Researcher: The target is a bacterial mannose-6-phosphate isomerase: MTINTELEIGHRPWGRYEVLSVKEGYKVKRIIVVPKGKLSLQLHQYRSEHWVVVAGEAAVTNGEETLILTVNQSTYIPKQTKHRLENTTDHELVIIEVQLGSYLGEDDIVRYEDVYDRIGQNN
The starting binder is a nanobody, numbered sequentially: QVQLVESGGGVVQPGRSLRLSCAASGSNFRIKYMGWYRQAPGKQRELVASITIKIGLINYADSVKGRFTISRDNSKNTMYLQMNSLKPEDTAVYYCYADVEILLEEGVKEEYDYWGQGTQVTVSS

In silico complex, binder last:
Amino acid sequence: MTINTELEIGHRPWGRYEVLSVKEGYKVKRIIVVPKGKLSLQLHQYRSEHWVVVAGEAAVTNGEETLILTVNQSTYIPKQTKHRLENTTDHELVIIEVQLGSYLGEDDIVRYEDVYDRIGQNN
Amino acid sequence: QVQLVESGGGVVQPGRSLRLSCAASGSNFRIKYMGWYRQAPGKQRELVASITIKIGLINYADSVKGRFTISRDNSKNTMYLQMNSLKPEDTAVYYCYADVEILLEEGVKEEYDYWGQGTQVTVSS
Repeated sequence: MTINTELEIGHRPWGRYEVLSVKEGYKVKRIIVVPKGKLSLQLHQYRSEHWVVVAGEAAVTNGEETLILTVNQSTYIPKQTKHRLENTTDHELVIIEVQLGSYLGEDDIVRYEDVYDRIGQNN
Repeated sequence: QVQLVESGGGVVQPGRSLRLSCAASGSNFRIKYMGWYRQAPGKQRELVASITIKIGLINYADSVKGRFTISRDNSKNTMYLQMNSLKPEDTAVYYCYADVEILLEEGVKEEYDYWGQGTQVTVSS
């Protein structure tokens, strides 16, 4: 599948995200998390998210729940819900994330925990 | 490449105010999100207040709502935390954080987490 418009790649210490599709009302991303990588515990004000695991195993915080998801399993993250994606394994984790809401900018975020210092700045 | 420098900490009596500043310097960077975090002895670092740069989304921890105000000056890449009605529970090292992106090529960027060195705030009589 080739998605050639609006494809954006963002590299983070935990891996990367790739924007696959952006339309009015939704955005689709592939998120690739390196072994032992962990995204920040975070919340979004204006969007909800659906996560589907397509490779590897995800350790997920979704509000008060803690889940382990494997290939073909999924979870729904409501707006204003603290959540975290973590790869506790020695293999790559890949999810597809579908975002829905009134504002889908990547700056709709509050970061609570696990803000990275893995690259060594400000250790 | 990017440096964050906090200032404005000190020792004050309960009920008084302090204003913290965080200046970001460097080249070829764009800040997406800035925040103040604090860590008291023996406790985990916690979010105090944050602001997103493009849309100005502001968030406060429940413990500081109504007392603290985050703001920033785009012309100086500087973020502020006005801390009013300080309580002993606000005693901590306060850290500035920035989520920074660097454009590598069209459509491809790297994103980095930068922390300041921290500034001590002590509220005691």
Where do they meet?

Modeller: The binder's CDR3 runs along the target's strand around I9 and H11, with acidic side chains near target R12 and R111. CDR1 and CDR2 cover the target loop from D107 to R111. Every structure and binding effect here is a computed estimate, not a measurement.

Researcher: In the first trial, if Y97I+E111P+Y112F+D113Y in CDR3 were the only difference, would predicted binding stay the same?

Modeller: No, it would fall sharply, with no reliable pose. Binder E111 and D113 originally form salt bridges with target R12, and both charges go. Proline also lacks the backbone NH for strand pairing, a plausible extra cost.

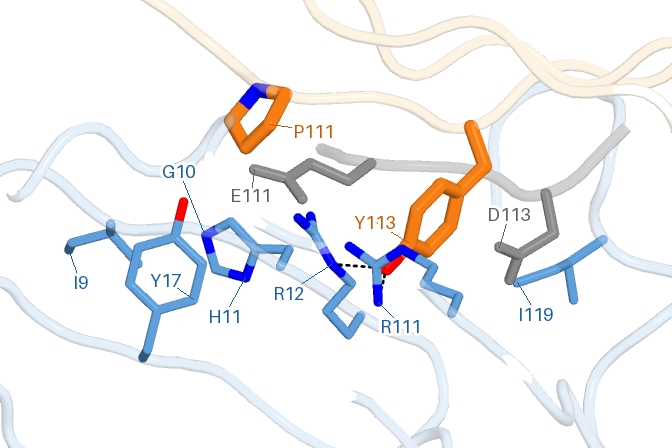
D113Y and E111P near target H11 and R12, with old side chains gray, new ones orange and target residues blue. Dashes in these pictures mark polar contacts in a single prediction; the discussion ignores those that don't recur across predictions.

Researcher: Which way does Y33R+S50R+I55V+G107A, spanning all three CDRs, push predicted binding?

Modeller: Steeply downward, with no trustworthy placement. Binder Y33 originally rests against target I109, V110 and R111, and S50 grazes V110. Arginines there may be repelled by target R111, though no edit is isolated.

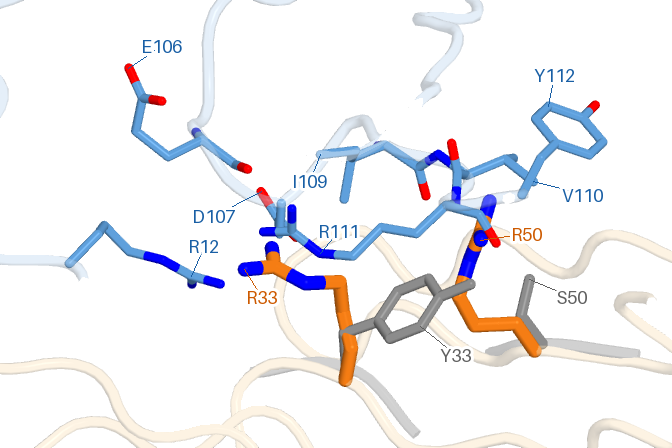
Y33R and S50R, laid onto the earlier pose, near target V110 and R111.

Researcher: Is G107K+D113Q in CDR3 predicted to be affinity-enhancing, affinity-reducing or neutral?

Modeller: Neutral, so the starting design stays. Binder K107 keeps the backbone bond to target I9 and adds contact with E6. Binder Q113 meets target P13, while the salt bridges from binder positions 113 and 99 to R12 disappear. Gains and losses may cancel.

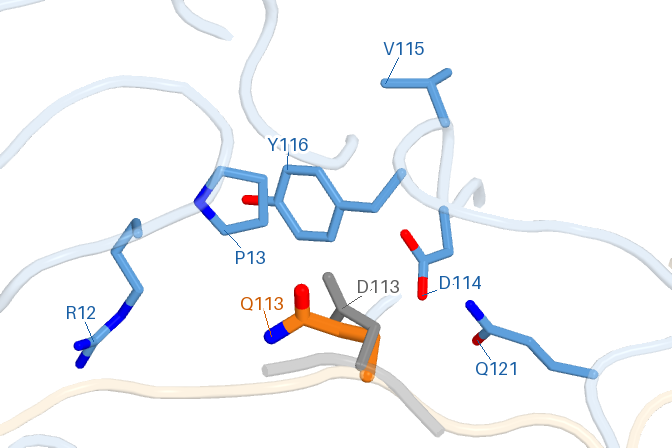
D113Q near target R12, P13 and V115.

Researcher: Should Y33F+T52Y+Y112F+Y114I, across the three CDRs, bind worse than the running best?

Modeller: Yes, far worse in the prediction, which finds no convincing pose. Binder Y33 loses its hydroxyl, the likely source of its hydrogen bond to target R111's backbone. A tyrosine may also be too bulky where binder T52 meets target D107.

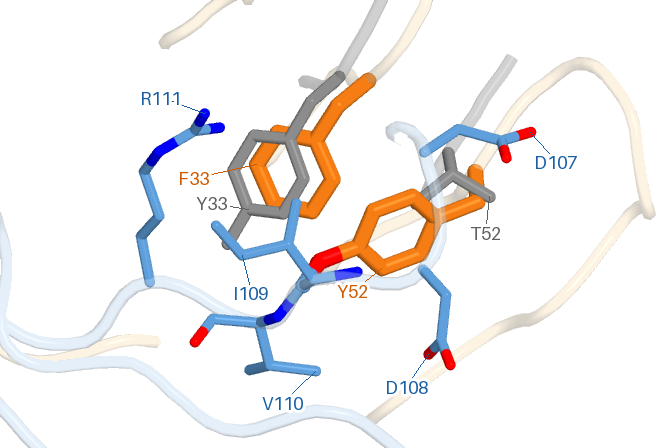
T52Y and Y33F near target D107, I109 and R111.

Researcher: Assume V108W+E111W in CDR3. Is binding predicted to drop?

Modeller: Yes. The pose shifts, with binder W108 against target L7 and I9, and W111 against E8, E106 and D107. Salt bridges from binder positions 111 and 109 to target R12 and E8 vanish. Added aromatic contact apparently fails to compensate at this charged surface.

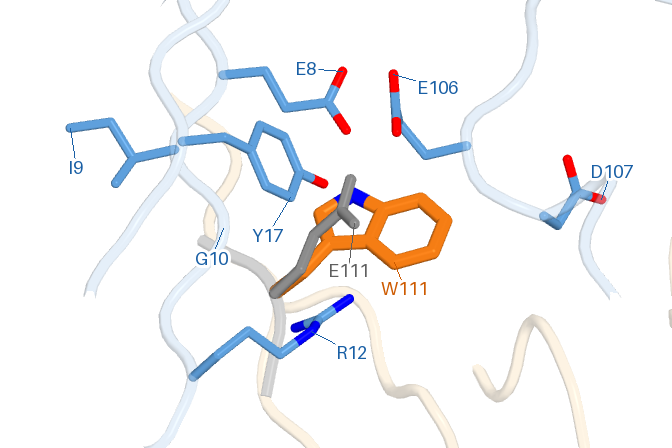
E111W near target E8, E106 and D107, with the old binder laid onto the new pose.

Researcher: With K32P+E101T+E110Y+E111S, in CDR1 and CDR3, would predicted binding be unchanged?

Modeller: No, it would increase, making this the running best. The pose shifts. Binder S111 gives up glutamate's salt bridge but hydrogen-bonds to target R12 and pairs backbones with I9 and H11. Binder Y110 covers target I9, P32 removes a positive charge near R12, and T101 makes no lasting contact. Better strand fit and less repulsion could both contribute.

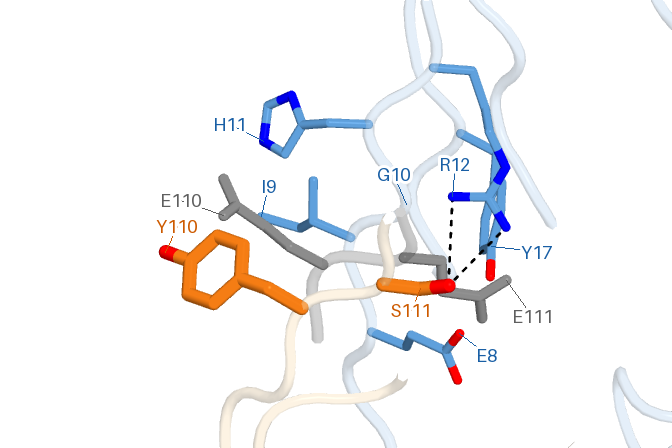
E111S and E110Y near target I9, H11 and R12, with the old binder laid onto the new pose.

Researcher: In which direction does N28T in CDR1, with I53S+K54I+I55L in CDR2, move predicted binding?

Modeller: Upward, and all these edits carry forward. Binder L55 keeps isoleucine's contacts with target Y46, Y103 and D108, and adds contact and a backbone bond with D107. The other edited positions interact as before. Binder R30 gains a salt bridge to target E8, while Y33 and framework Y37 lose hydrogen bonds to target R111. Leucine's shape may seat the loop better.

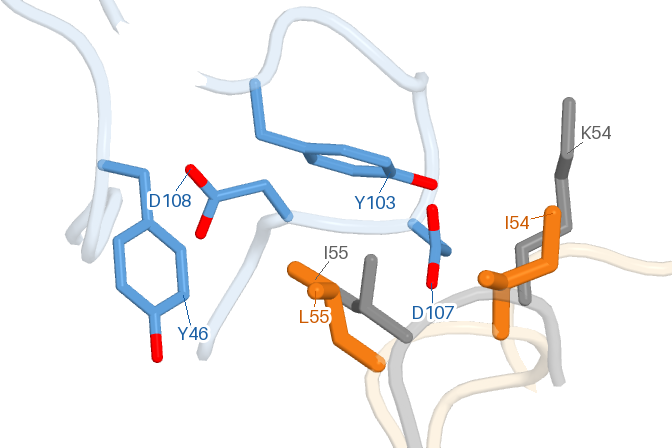
I55L and K54I near target Y46, Y103, D107 and D108.

Researcher: How would you classify the predicted effect of L104S+V108R in CDR3?

Modeller: Affinity-enhancing, so it becomes the running best. Binder position 104 has no stable contact either way, and 108 merely goes from brushing target L7 to brushing I9. Polar residues may suit these peripheral positions, but the contacts do not explain the gain.

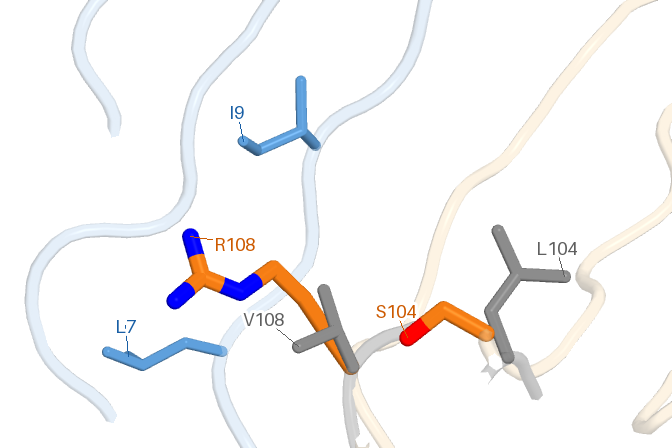
V108R and L104S near target L7 and I9.

Researcher: Is P32F+I54R+Y110S+S111E, touching each CDR, expected to bind worse than the running best?

Modeller: Yes, much worse. Binder F32 and R54 keep their predecessors' contacts, but S110 gives up the ring covering target I9. Binder E111 now lies near the target's acidic E8 and E106, so repulsion is plausible. The salt bridge from binder R30 to E8 also goes.

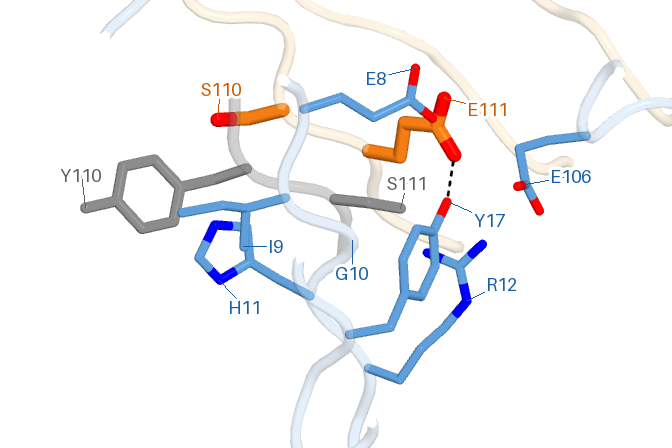
S111E and Y110S near target E8, I9 and E106.

Researcher: Suppose G56K in CDR2 and E106Q+S111N+Y112A in CDR3. Does predicted binding drop?

Modeller: Yes, heavily, and the pose moves. Binder N111 keeps the strand pairing but hydrogen-bonds to target E8 and Y17 instead of R12. Binder A112 only grazes target H11, where tyrosine fits closely, while K56 and Q106 lose faint contacts. The changes along the strand seem the likelier cause.

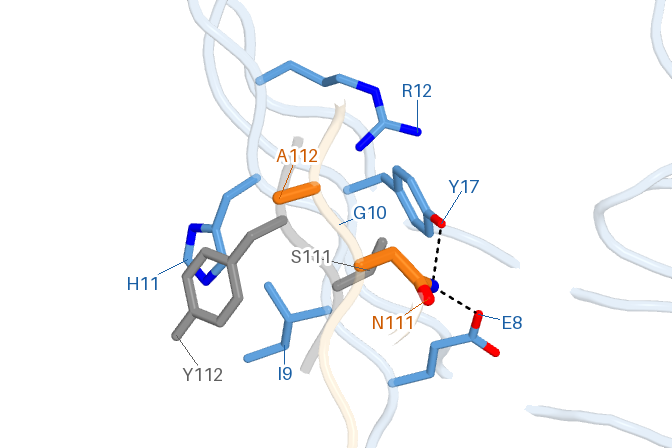
S111N and Y112A near target E8, H11, R12 and Y17.

Researcher: Would T52N+N59V in CDR2 with D99Y+S111N in CDR3 leave predicted binding the same?

Modeller: No, it would decrease greatly, leaving no dependable pose. In the running best, binder D99 forms salt bridges with target R12 and R111, which tyrosine cannot do. Binder T52 and N59 hydrogen-bond to the target backbone at D107 and R111, and valine's side chain cannot. Any of these changes could matter.

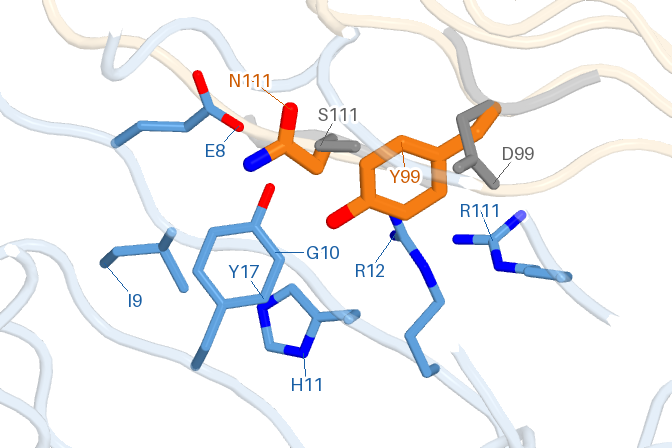
S111N and D99Y, laid onto the earlier pose, near target H11, R12 and R111.

Researcher: Where does G56S in CDR2 with T101D+K109I+Y112R in CDR3 push predicted binding?

Modeller: Far downward. Binder D101 puts negative charge beside target E8, and I109 loses lysine's hydrogen bond to target T5. Binder R112 still contacts H11, S56 makes no lasting contact, and R30's salt bridge is lost. Making the surroundings of target E8 more negative probably hurts.

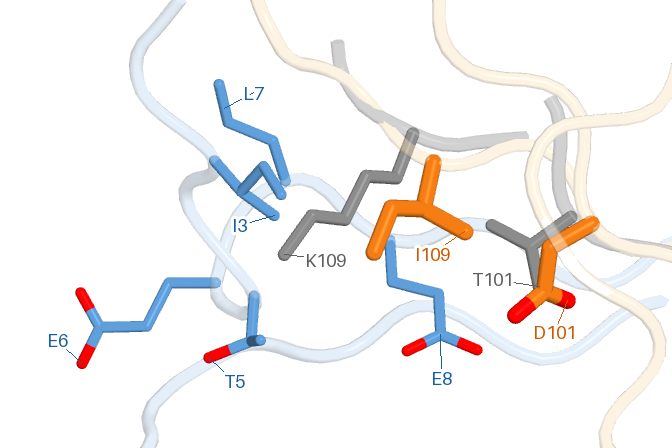
K109I and T101D near target I3, T5 and E8.

Researcher: Is Y97E+Y112H in CDR3 computed to enhance affinity, reduce it or do neither?

Modeller: Reduce it. Binder H112 sits against target H11 as tyrosine does. Binder E97, like Y97, only skims target R111 and gains no salt bridge. The contacts leave this loss unexplained.

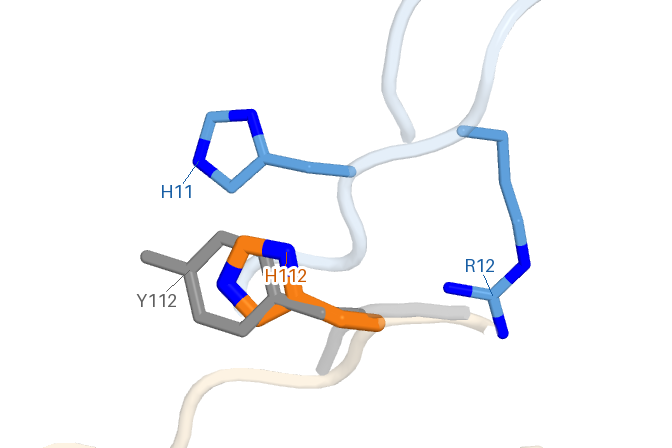
Y112H near target H11 and R12.

Researcher: Should L55F in CDR2 with E106D+Y110F+S111R in CDR3 bind worse than the running best?

Modeller: Yes, far worse as modelled. Binder F55 keeps target Y46 and Y103 but loses D107 and D108. The binder's new R111 forms a salt bridge with target E8 yet sits close to positive R12, and R30's salt bridge goes. Binder F110 still covers target I9, and D106 loses a faint contact. Larger residues at 55 and 111 may fit poorly.

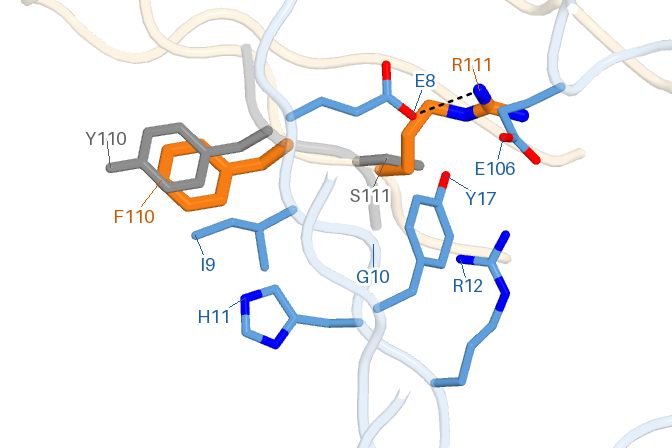
S111R and Y110F near target E8, I9 and R12.

Researcher: Assume R30L+I54T+N59G+Y97R, across the CDRs. Is binding predicted to fall?

Modeller: Yes. Binder L30 cannot keep the salt bridge to target E8, while T54 and G59 lose hydrogen bonds to target D107 and R111. Binder R97 gains a salt bridge with target D114 but approaches R12 and R111. Repulsion and lost bonds may outweigh that gain.

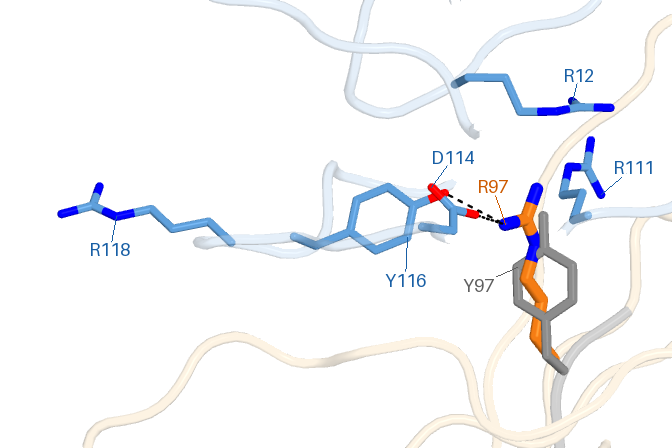
Y97R near target R12, R111 and D114.

Researcher: Which design is best overall?

Modeller: The one carrying N28T+K32P+I53S+K54I+I55L+E101T+L104S+V108R+E110Y+E111S, predicted to bind far better than the start, with a confidently modelled interface: QVQLVESGGGVVQPGRSLRLSCAASGSTFRIPYMGWYRQAPGKQRELVASITSILGLINYADSVKGRFTISRDNSKNTMYLQMNSLKPEDTAVYYCYADVTILSEEGRKYSYDYWGQGTQVTVSS

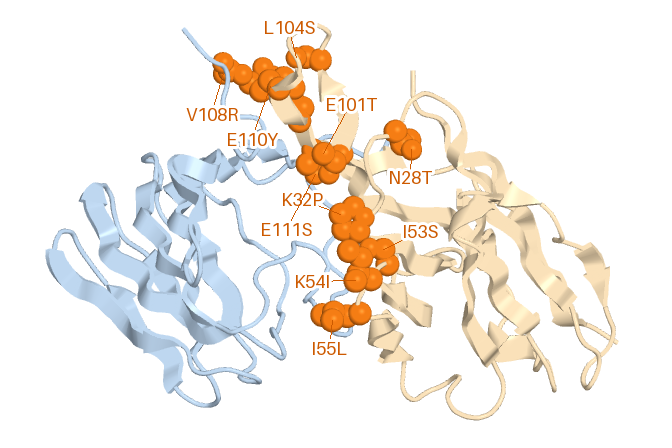
The whole final complex, target pale blue and binder pale orange, with side chains that differ from the start as orange spheres.

Researcher: What does this target want from a binder?

Modeller: The predictions favor a CDR3 that pairs backbones with target I9 and H11. Binder position 111 does best as a small, neutral serine between the target's acidic E8 and basic R12, flanked by tyrosines at 110 and 112 covering I9 and H11. Binder R30 and K109 suit target E8, while D99 complements target R12 and R111.

Along the target loop, the predictions favor binder P32 against E106 and D107, Y33 against I109 and R111, and T52 and N59 for backbone hydrogen bonds. Binder L55 spans target Y46, Y103, D107 and D108.

They disfavor proline, bulk or charge at binder 111, acids near target E8, arginines near target R12 and R111, and replacing binder Y33 or Y97. Because edits always come in groups, each single-position preference remains an inference.